Engineer: The surface to cover is mostly beta strand, mixing hydrophobic and charged side chains, on a bacterial DUF2283 domain-containing protein. The binder is a nanobody, numbered sequentially rather than by an antibody scheme.

The target is: MKVTYDSKVDILRILFNNNPIVESDEEREGVIFDYDEQGKLVGIELLDASQQMDNPYTVEVKYAAG

The starting binder is: EVQLLESGGGEVQPGGSLRLSCAASGSTDSIYTDSWYRQAPGKQREWVSTIKQSGTTYYAESVKGRFTISRDNAKNTLYLQMSSLRAEDTAVYYCARFYLRIGPGVVLNYYWGQGTLVTVKP

Backbone model:
Amino acid sequence: MKVTYDSKVDILRILFNNNPIVESDEEREGVIFDYDEQGKLVGIELLDASQQMDNPYTVEVKYAAG
Amino acid sequence: EVQLLESGGGEVQPGGSLRLSCAASGSTDSIYTDSWYRQAPGKQREWVSTIKQSGTTYYAESVKGRFTISRDNAKNTLYLQMSSLRAEDTAVYYCARFYLRIGPGVVLNYYWGQGTLVTVKP
């Protein structure tokens, strides 16, 4: 998993694998999910990330055990 | 916190049908995507089907036309209707939910059920 914040364009990117992206959906305003041809999630883009969260320079990622 | 519980597995003859259920409990906010996976003995876990929050469905080529994924949002329950079952469909079937929550930061969560066994007898 790779997390990158580009402050010049205010986009937070999360990449889970390297499968080719076939479809991208804006599942919610400013939240894009990228899918491969099997519908598996490849990545997420958060647009205008500073408007969606308190501080995009301080990114907290939690992995909850289900 | 999300918990997932599969049910509906069992033994079936070739050509038969089963419907699997996955009851989800706990808080479901933000954005999520639900899937079924399966694992046959001695094999890696294999993706079977996905349903997006929008209702769009995807299927592995090996199950297209035989399996149907669906979700009842009012009951927070995911289903897999399996028909025309074959010996190669014998596996433990798992439901999975991925969701994203945005608050002070980003929370990514993957939840898995414990699995339900499907056996297709010769």

Analyst: All structures and outcomes here come from computation, and none from measurement. Each step edits the incumbent, the best design so far, and is compared with it.

Engineer: So if I introduce G103A/N109P in CDR3, does predicted binding go down?

Analyst: Yes, it drops in the prediction. Both edits restrict the loop's backbone, but neither this variant nor the start can be placed reliably on the target, so contacts offer no explanation.

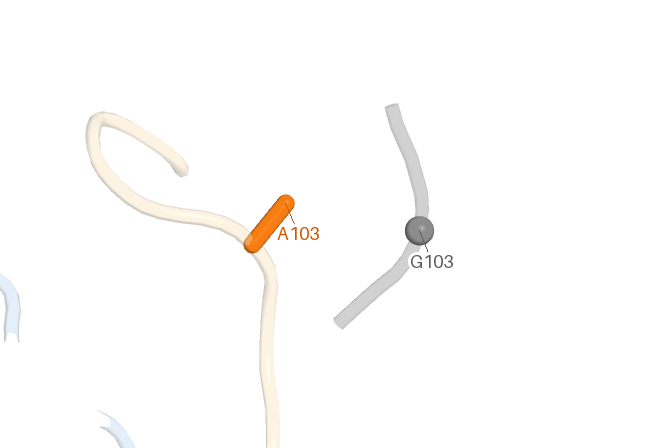
G103A, with the old binder laid onto the new pose, shows the old side chain in gray and the new in orange; target residues, blue in close-ups, are too distant to draw. Here and below, any dashes link polar atoms that lie close in one sampled model; some don't hold up in repeat predictions, and the text doesn't count them.

Engineer: Should I expect Y110A to boost binding?

Analyst: No, expect a decline. The edit strips an aromatic ring from CDR3, though with the binding geometry still uncertain, I cannot name a lost contact.

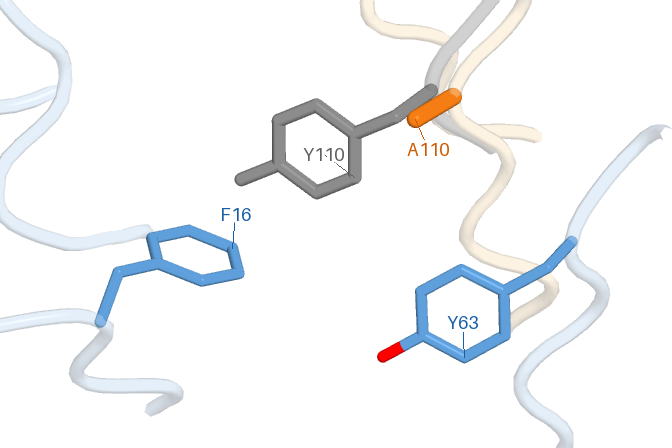
Y110A is shown with target Phe16 and Tyr63.

Engineer: How should the L108W variant be ranked against the incumbent?

Analyst: Below it in predicted binding. A much bulkier side chain at this CDR3 position leaves the complex unresolved and the cause unclear. The start remains the incumbent.

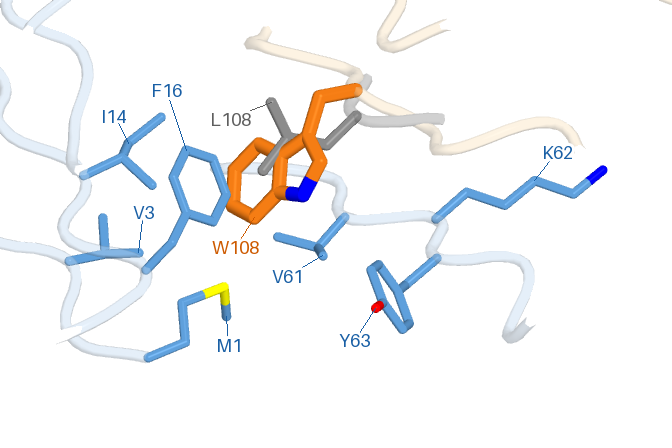
L108W appears among target residues including Met1, Ile14, Phe16 and Val61.

Engineer: If T33V/N109G were made, would modelled binding suffer?

Analyst: No, it is predicted to improve, and this becomes the incumbent. A credible pose now emerges. In CDR1, Val33 has a methyl in place of threonine's hydroxyl and rests against target Phe33 and Tyr35. In CDR3, Gly109 just grazes target Lys62. Valine may suit those rings and glycine may free the backbone, but their effects are not separated.

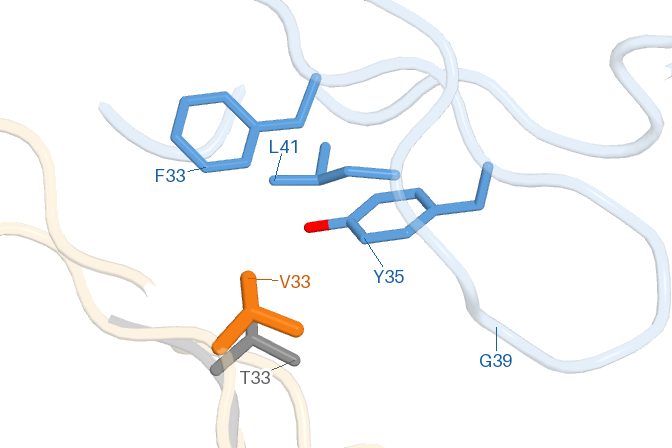
T33V is shown with target Phe33, Tyr35, Gly39 and Leu41.

Engineer: If I introduce Q53N/I102Y/P104F, does computed binding go down?

Analyst: Yes, the predicted drop is large, and the pose becomes unreliable. In the incumbent, CDR2 Gln53 brushes target Glu27. In CDR3, Ile102 lies against target Gln52 and Met53, while Pro104 shares backbone hydrogen bonds with target Asp54 and Asn55. Adding rings and losing proline's rigidity may distort this stretch.

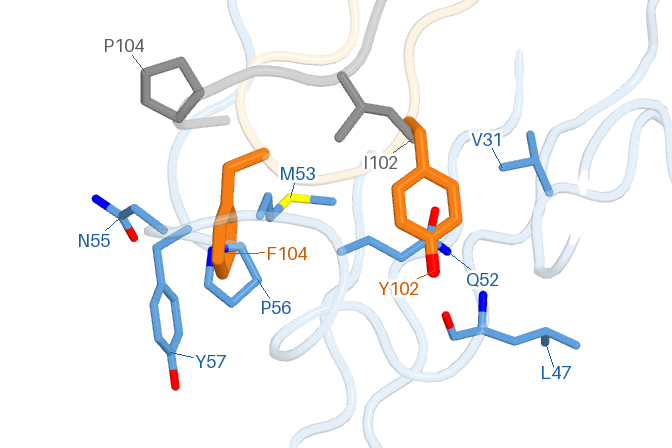
I102Y and P104F are laid onto the earlier pose, near target Gln52, Met53, Asn55 and Tyr57.

Engineer: Should I expect S30E/I102F/V106K to strengthen binding?

Analyst: No, expect a steep decline, with no dependable placement. CDR1 Ser30 only skims target Arg28, and the binder's Ile102 again gives way to a ring. CDR3 Val106 nestles against target Leu12, Met53 and Val59, pairing its backbone with target Thr58 and Glu60. Burying a lysine charge there is one plausible cost.

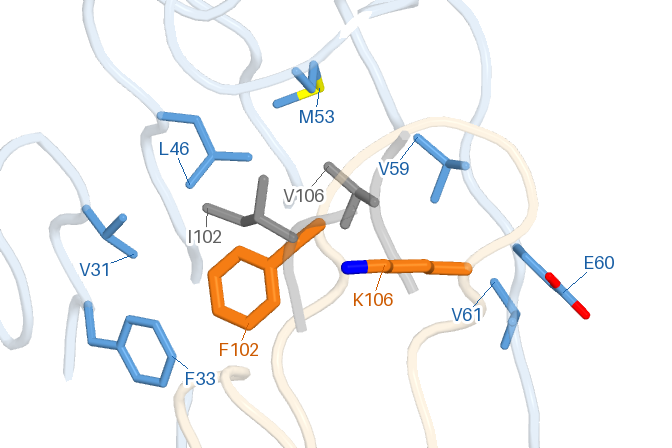
I102F and V106K are overlaid on the earlier pose, with target Phe33, Leu46, Met53 and Val59.

Engineer: Where should I31L/Q53H rank against the incumbent?

Analyst: About level in predicted binding, so it is not kept. In CDR1, Leu31 retains isoleucine's contacts with target Arg28, Val31 and Phe33 and adds Glu27, which binder His53 also meets more fully than glutamine does. Binder Ser54 gains a backbone hydrogen bond to that glutamate, but binder Tyr111 leaves target Tyr63. The changes may offset each other.

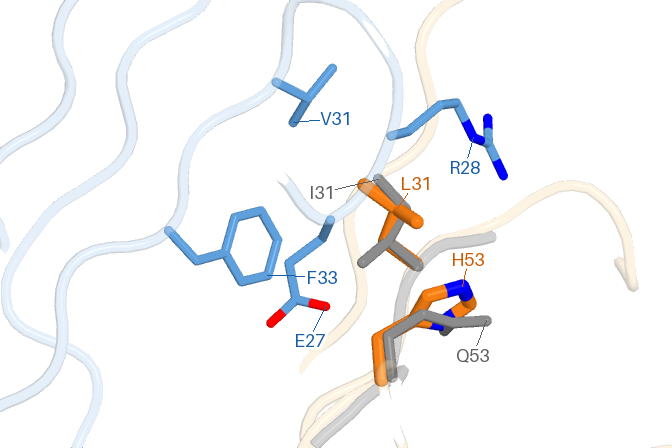
I31L and Q53H appear with target Glu27, Arg28, Val31 and Phe33.

Engineer: If V33Y/G103K/L108R were made, would predicted binding suffer?

Analyst: Yes, it is expected to suffer badly, and the pose is no longer trustworthy. Tyrosine may crowd the target rings beside binder Val33, and lysine adds bulk where binder Gly103 skirts target Gln52, Met53 and Asp54. Binder Leu108 sits among target Met1, Ile14, Phe16 and Val61, its backbone bonded to target Glu60 and Lys62. That greasy patch seems a poor home for arginine.

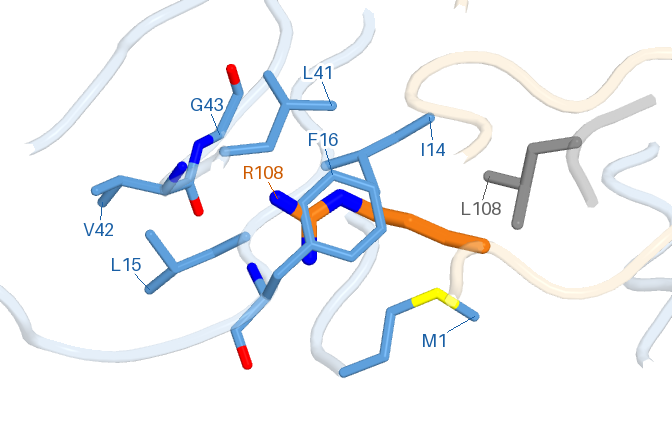
L108R is laid onto the earlier pose, near target Met1, Ile14, Phe16 and Leu41.

Engineer: So if I introduce L100W/P104N, does modelled binding fall?

Analyst: Yes, it falls sharply in the prediction, leaving the new contacts uncertain. CDR3 Leu100 leans on target Phe33, where tryptophan may be too large. Replacing binder Pro104 could also loosen the backbone that bonds to target Asp54 and Asn55.

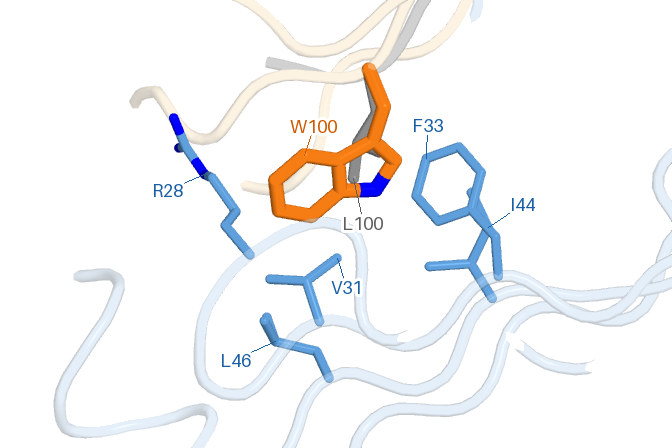
L100W is shown with target Arg28, Val31, Phe33, Ile44 and Leu46.

Engineer: Should I expect a boost from D29W/V106Y/V107R?

Analyst: No, expect a large decline and an unsettled pose. In the incumbent, CDR1 Asp29 lightly meets target Arg28, and CDR3 Val107 lies against target Lys62. Arginine there could repel the lysine, while tyrosine could overfill the hydrophobic site of binder Val106. No edit can be singled out.

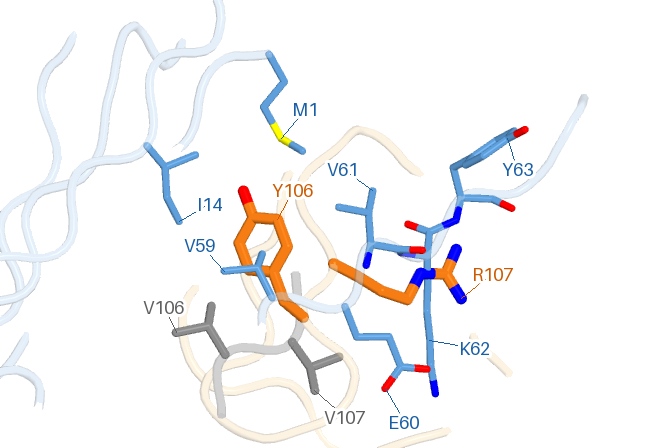
V106Y and V107R are overlaid on the earlier pose, with target Ile14, Val59, Glu60 and Lys62.

Engineer: How should S54F/G109S be ranked against the incumbent?

Analyst: Below it in predicted binding. CDR2 Phe54 presses on target Glu27, which serine only brushes, and binder Ser109 grazes target Lys62 as glycine does. Elsewhere, binder Val33 loses target Tyr35, binder Leu108 loses target Met1, and binder Val106 trades target Val59 for Leu46. This suggests a less favorable seating, which either edit could cause.

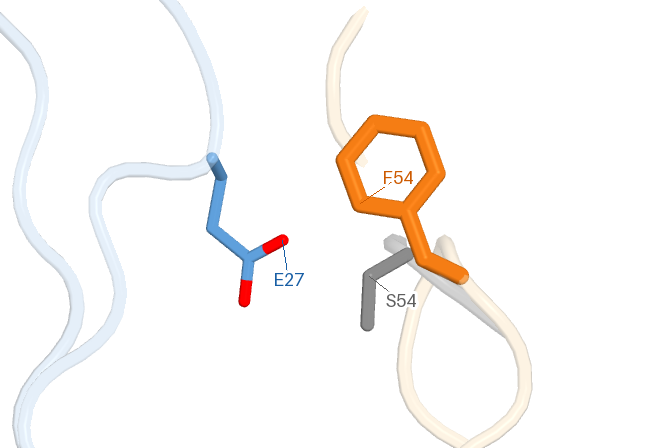
S54F is shown beside target Glu27.

Engineer: If T56R were made, would computed binding suffer?

Analyst: No, it is predicted to hold about steady, and the incumbent stays. CDR2 Thr56 has no consistent partner, whereas arginine forms a salt bridge with target Glu23. Binder Ser54 gains a backbone hydrogen bond to target Glu27, and binder Tyr111 loses target Tyr63. Pairing charges means shedding water, which may cancel the benefit.

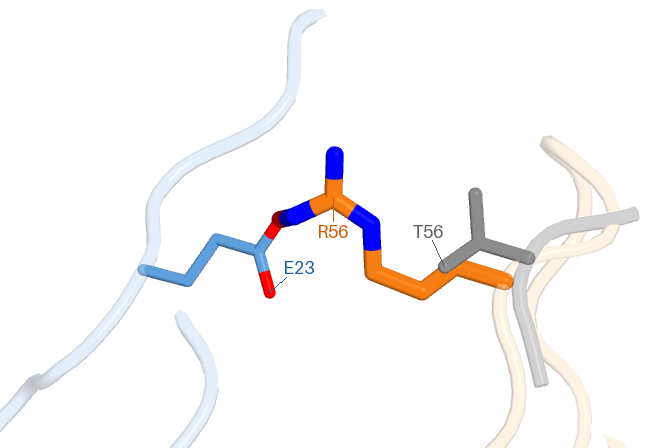
T56R is shown beside target Glu23.

Engineer: If I introduce I31L/V33T/K52T, does predicted binding go down?

Analyst: No, the prediction is roughly unchanged, so these edits are set aside. Binder Leu31 and Thr33 keep their predecessors' partners. CDR2 Thr52 still meets target Tyr35 but gives up lysine's salt bridges with target Glu23 and Asp25. Perhaps in compensation, binder Ser54 gains hydrogen bonds to target Glu27 and binder Ile102 reaches target Leu46, although binder Tyr111 loses target Tyr63.

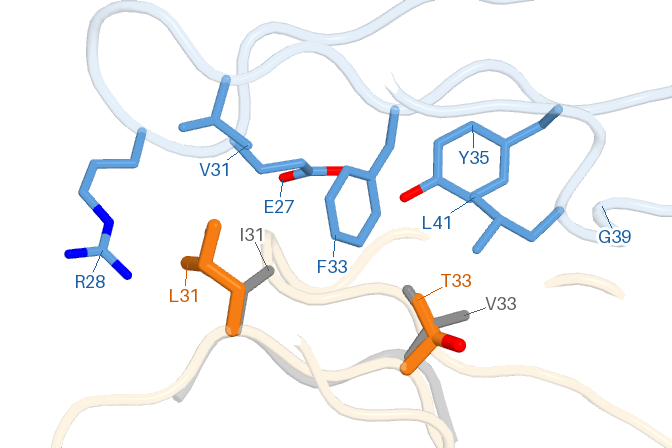
I31L and V33T appear with target Arg28, Val31, Phe33 and Tyr35.

Engineer: Should I expect Y110F to boost binding?

Analyst: Yes, a boost is predicted, giving a new incumbent. Binder Tyr110 offers only backbone bonding to target Lys62. Phenylalanine keeps that, extends the backbone pairing to target Ala64, and settles against target Phe16, Val61 and Tyr63. Binder Leu108 shifts from target Val61 to Val59, which binder Val106 releases. Removing the hydroxyl probably lets the ring enter a nonpolar spot.

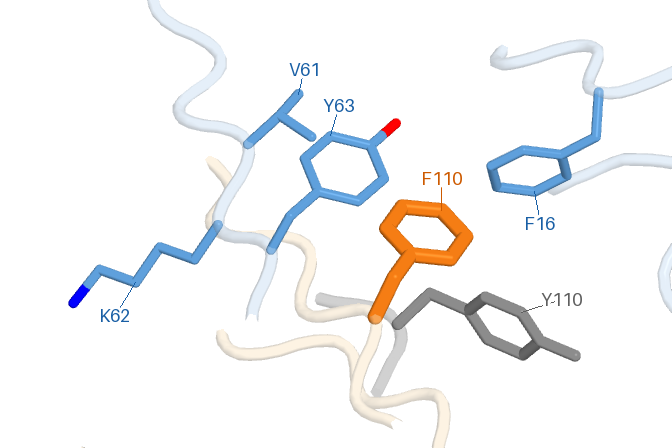
Y110F is shown with target Phe16, Val61, Lys62 and Tyr63.

Engineer: How should K52T/Q53H/Y58F, all in CDR2, rank against that incumbent?

Analyst: Above it in predicted binding, so all three carry forward. Binder Thr52 again keeps target Tyr35 without the salt bridges, and binder His53 makes fuller contact with target Glu27. Binder Phe58 loses tyrosine's hydrogen bond to target Glu23 but lies against target Glu23 and Tyr35, retaining Gln38 and Gly39.

Binder Trp47 and Ser54 gain hydrogen bonds to the target's Gln38 backbone and Glu27 respectively, and binder Thr50 meets target Gly39. Binder Val106, Leu108 and Phe110 lose target Leu12, Val59 and Val61 respectively. A closer CDR2 fit may outweigh those losses. Phe58 is the only edit not tried before, but it is not isolated here.

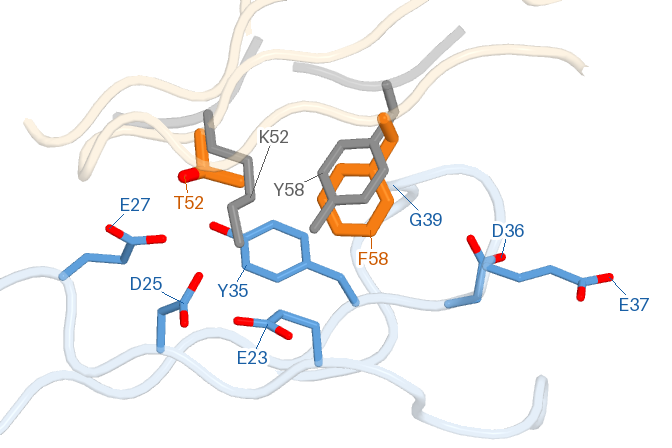
Y58F and K52T appear with target Glu23, Asp25, Tyr35 and Gly39.

Engineer: If S54I were made, would modelled binding suffer?

Analyst: No, it is expected to hold about steady, and the edit is not kept. Isoleucine loses serine's side-chain hydrogen bond to target Glu27, keeps the backbone one, and rests on target Asp25 and Glu27. Binder His53 gains a backbone hydrogen bond to target Glu27, while binder Asp29 loses one to target Arg28 and binder Phe58 leaves target Gln38. It looks like an even trade.

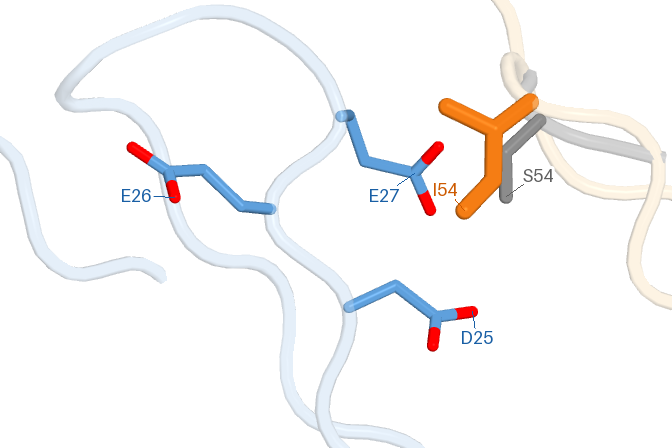
S54I is shown with target Asp25, Glu26 and Glu27.

Engineer: So if I introduce I31T/F58H/G105K, does computed binding go down?

Analyst: Yes, it is predicted to drop heavily. Binder Thr31 hydrogen-bonds to target Arg28 but forfeits isoleucine's packing across target Glu27, Arg28, Val31 and Phe33. Binder His58 keeps only target Tyr35 and Gly39, and among other shifts, binder Val33 loses target Tyr35. CDR3 Lys105 replaces glycine's glancing contacts with packing against target Thr58 and a salt bridge to target Glu60. The new polar contacts apparently cannot repay the lost hydrophobic ones.

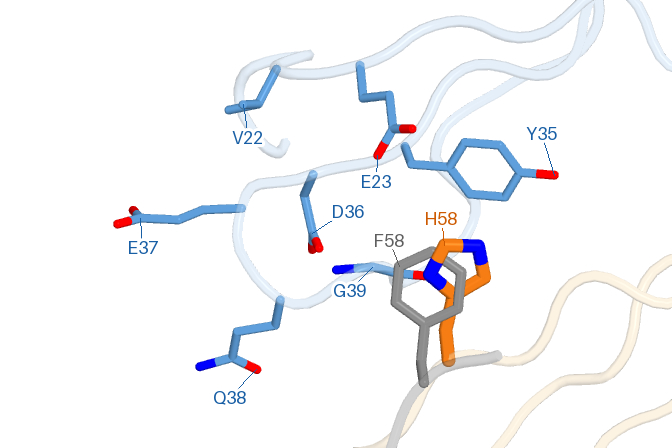
F58H appears with target Glu23, Tyr35, Gln38 and Gly39.

Engineer: Should I expect T56R/Y99T to boost binding?

Analyst: Yes, the prediction favors a boost, and both edits are kept. Binder Thr56 by now hydrogen-bonds to target Asp25, whereas arginine forms salt bridges with both target Glu23 and Asp25. CDR3 Tyr99 skims target Lys62, and threonine has no lasting contact. Binder Val106, Val107 and Leu108 pick up target Leu12, Glu60 and Val59 respectively, while binder Trp47 loses its hydrogen bond to target Gln38 and binder Thr50 leaves target Gly39.

T56R alone comes out level while binder Lys52 engages those acids, so removing that lysine may make arginine more useful. Y99T could also be responsible.

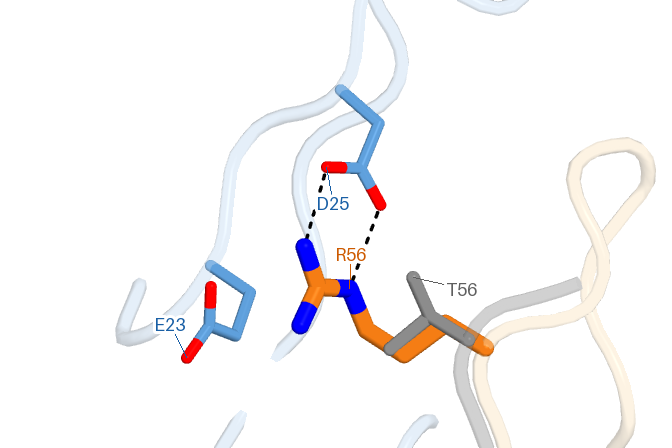
T56R is shown with target Glu23 and Asp25.

Engineer: Which design is best overall?

Analyst: This last incumbent, carrying T33V/K52T/Q53H/T56R/Y58F/Y99T/N109G/Y110F. It is predicted to bind far better than the start, with a confidently modelled interface.

Its sequence is: EVQLLESGGGEVQPGGSLRLSCAASGSTDSIYVDSWYRQAPGKQREWVSTITHSGRTFYAESVKGRFTISRDNAKNTLYLQMSSLRAEDTAVYYCARFTLRIGPGVVLGFYWGQGTLVTVKP

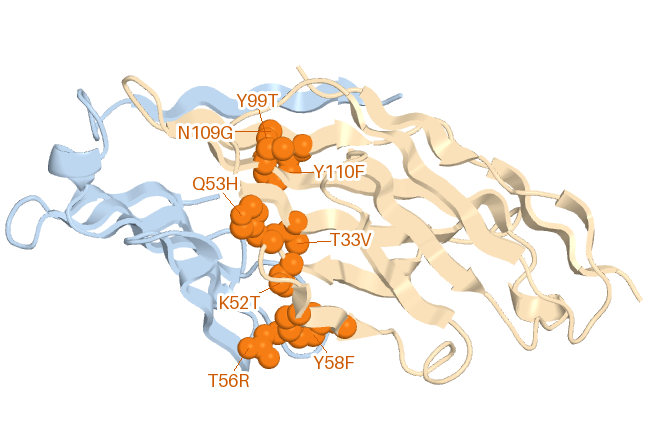
The whole final complex has the target in pale blue and the binder in pale orange, with side chains that differ from the start as orange spheres.

Engineer: What does this target want from a binder?

Analyst: The predictions favor a binder that pairs its backbone with the target's C-terminal stretch, from Asp54 to Gly66, through CDR3 Pro104, Val106, Leu108 and Phe110 and framework Trp112. They favor modest aliphatic side chains at binder 106 and 108, and phenylalanine over tyrosine at 110. Binder Ile31, Val33, Phe98 and Leu100 form a hydrophobic cluster around target Phe33, while binder Ile102 covers target Met53. Leucine at binder 31 and threonine at 33 appear tolerated, and glycine at 109 may help, though it is never tested alone.

In CDR2, the favored combination is Thr52 and Phe58 against target Tyr35, His53 and Ser54 at target Glu27, and Arg56 bridging target Glu23 and Asp25. Isoleucine serves about as well at binder 54.

The predictions disfavor alanine at binder 110 and tryptophan at 108. Judging from combined edits, they also argue against large rings at binder 100, 102, 104 and 106, charges at 106 and 108, and trading hydrophobic coverage at 31 and 58 for polar contacts.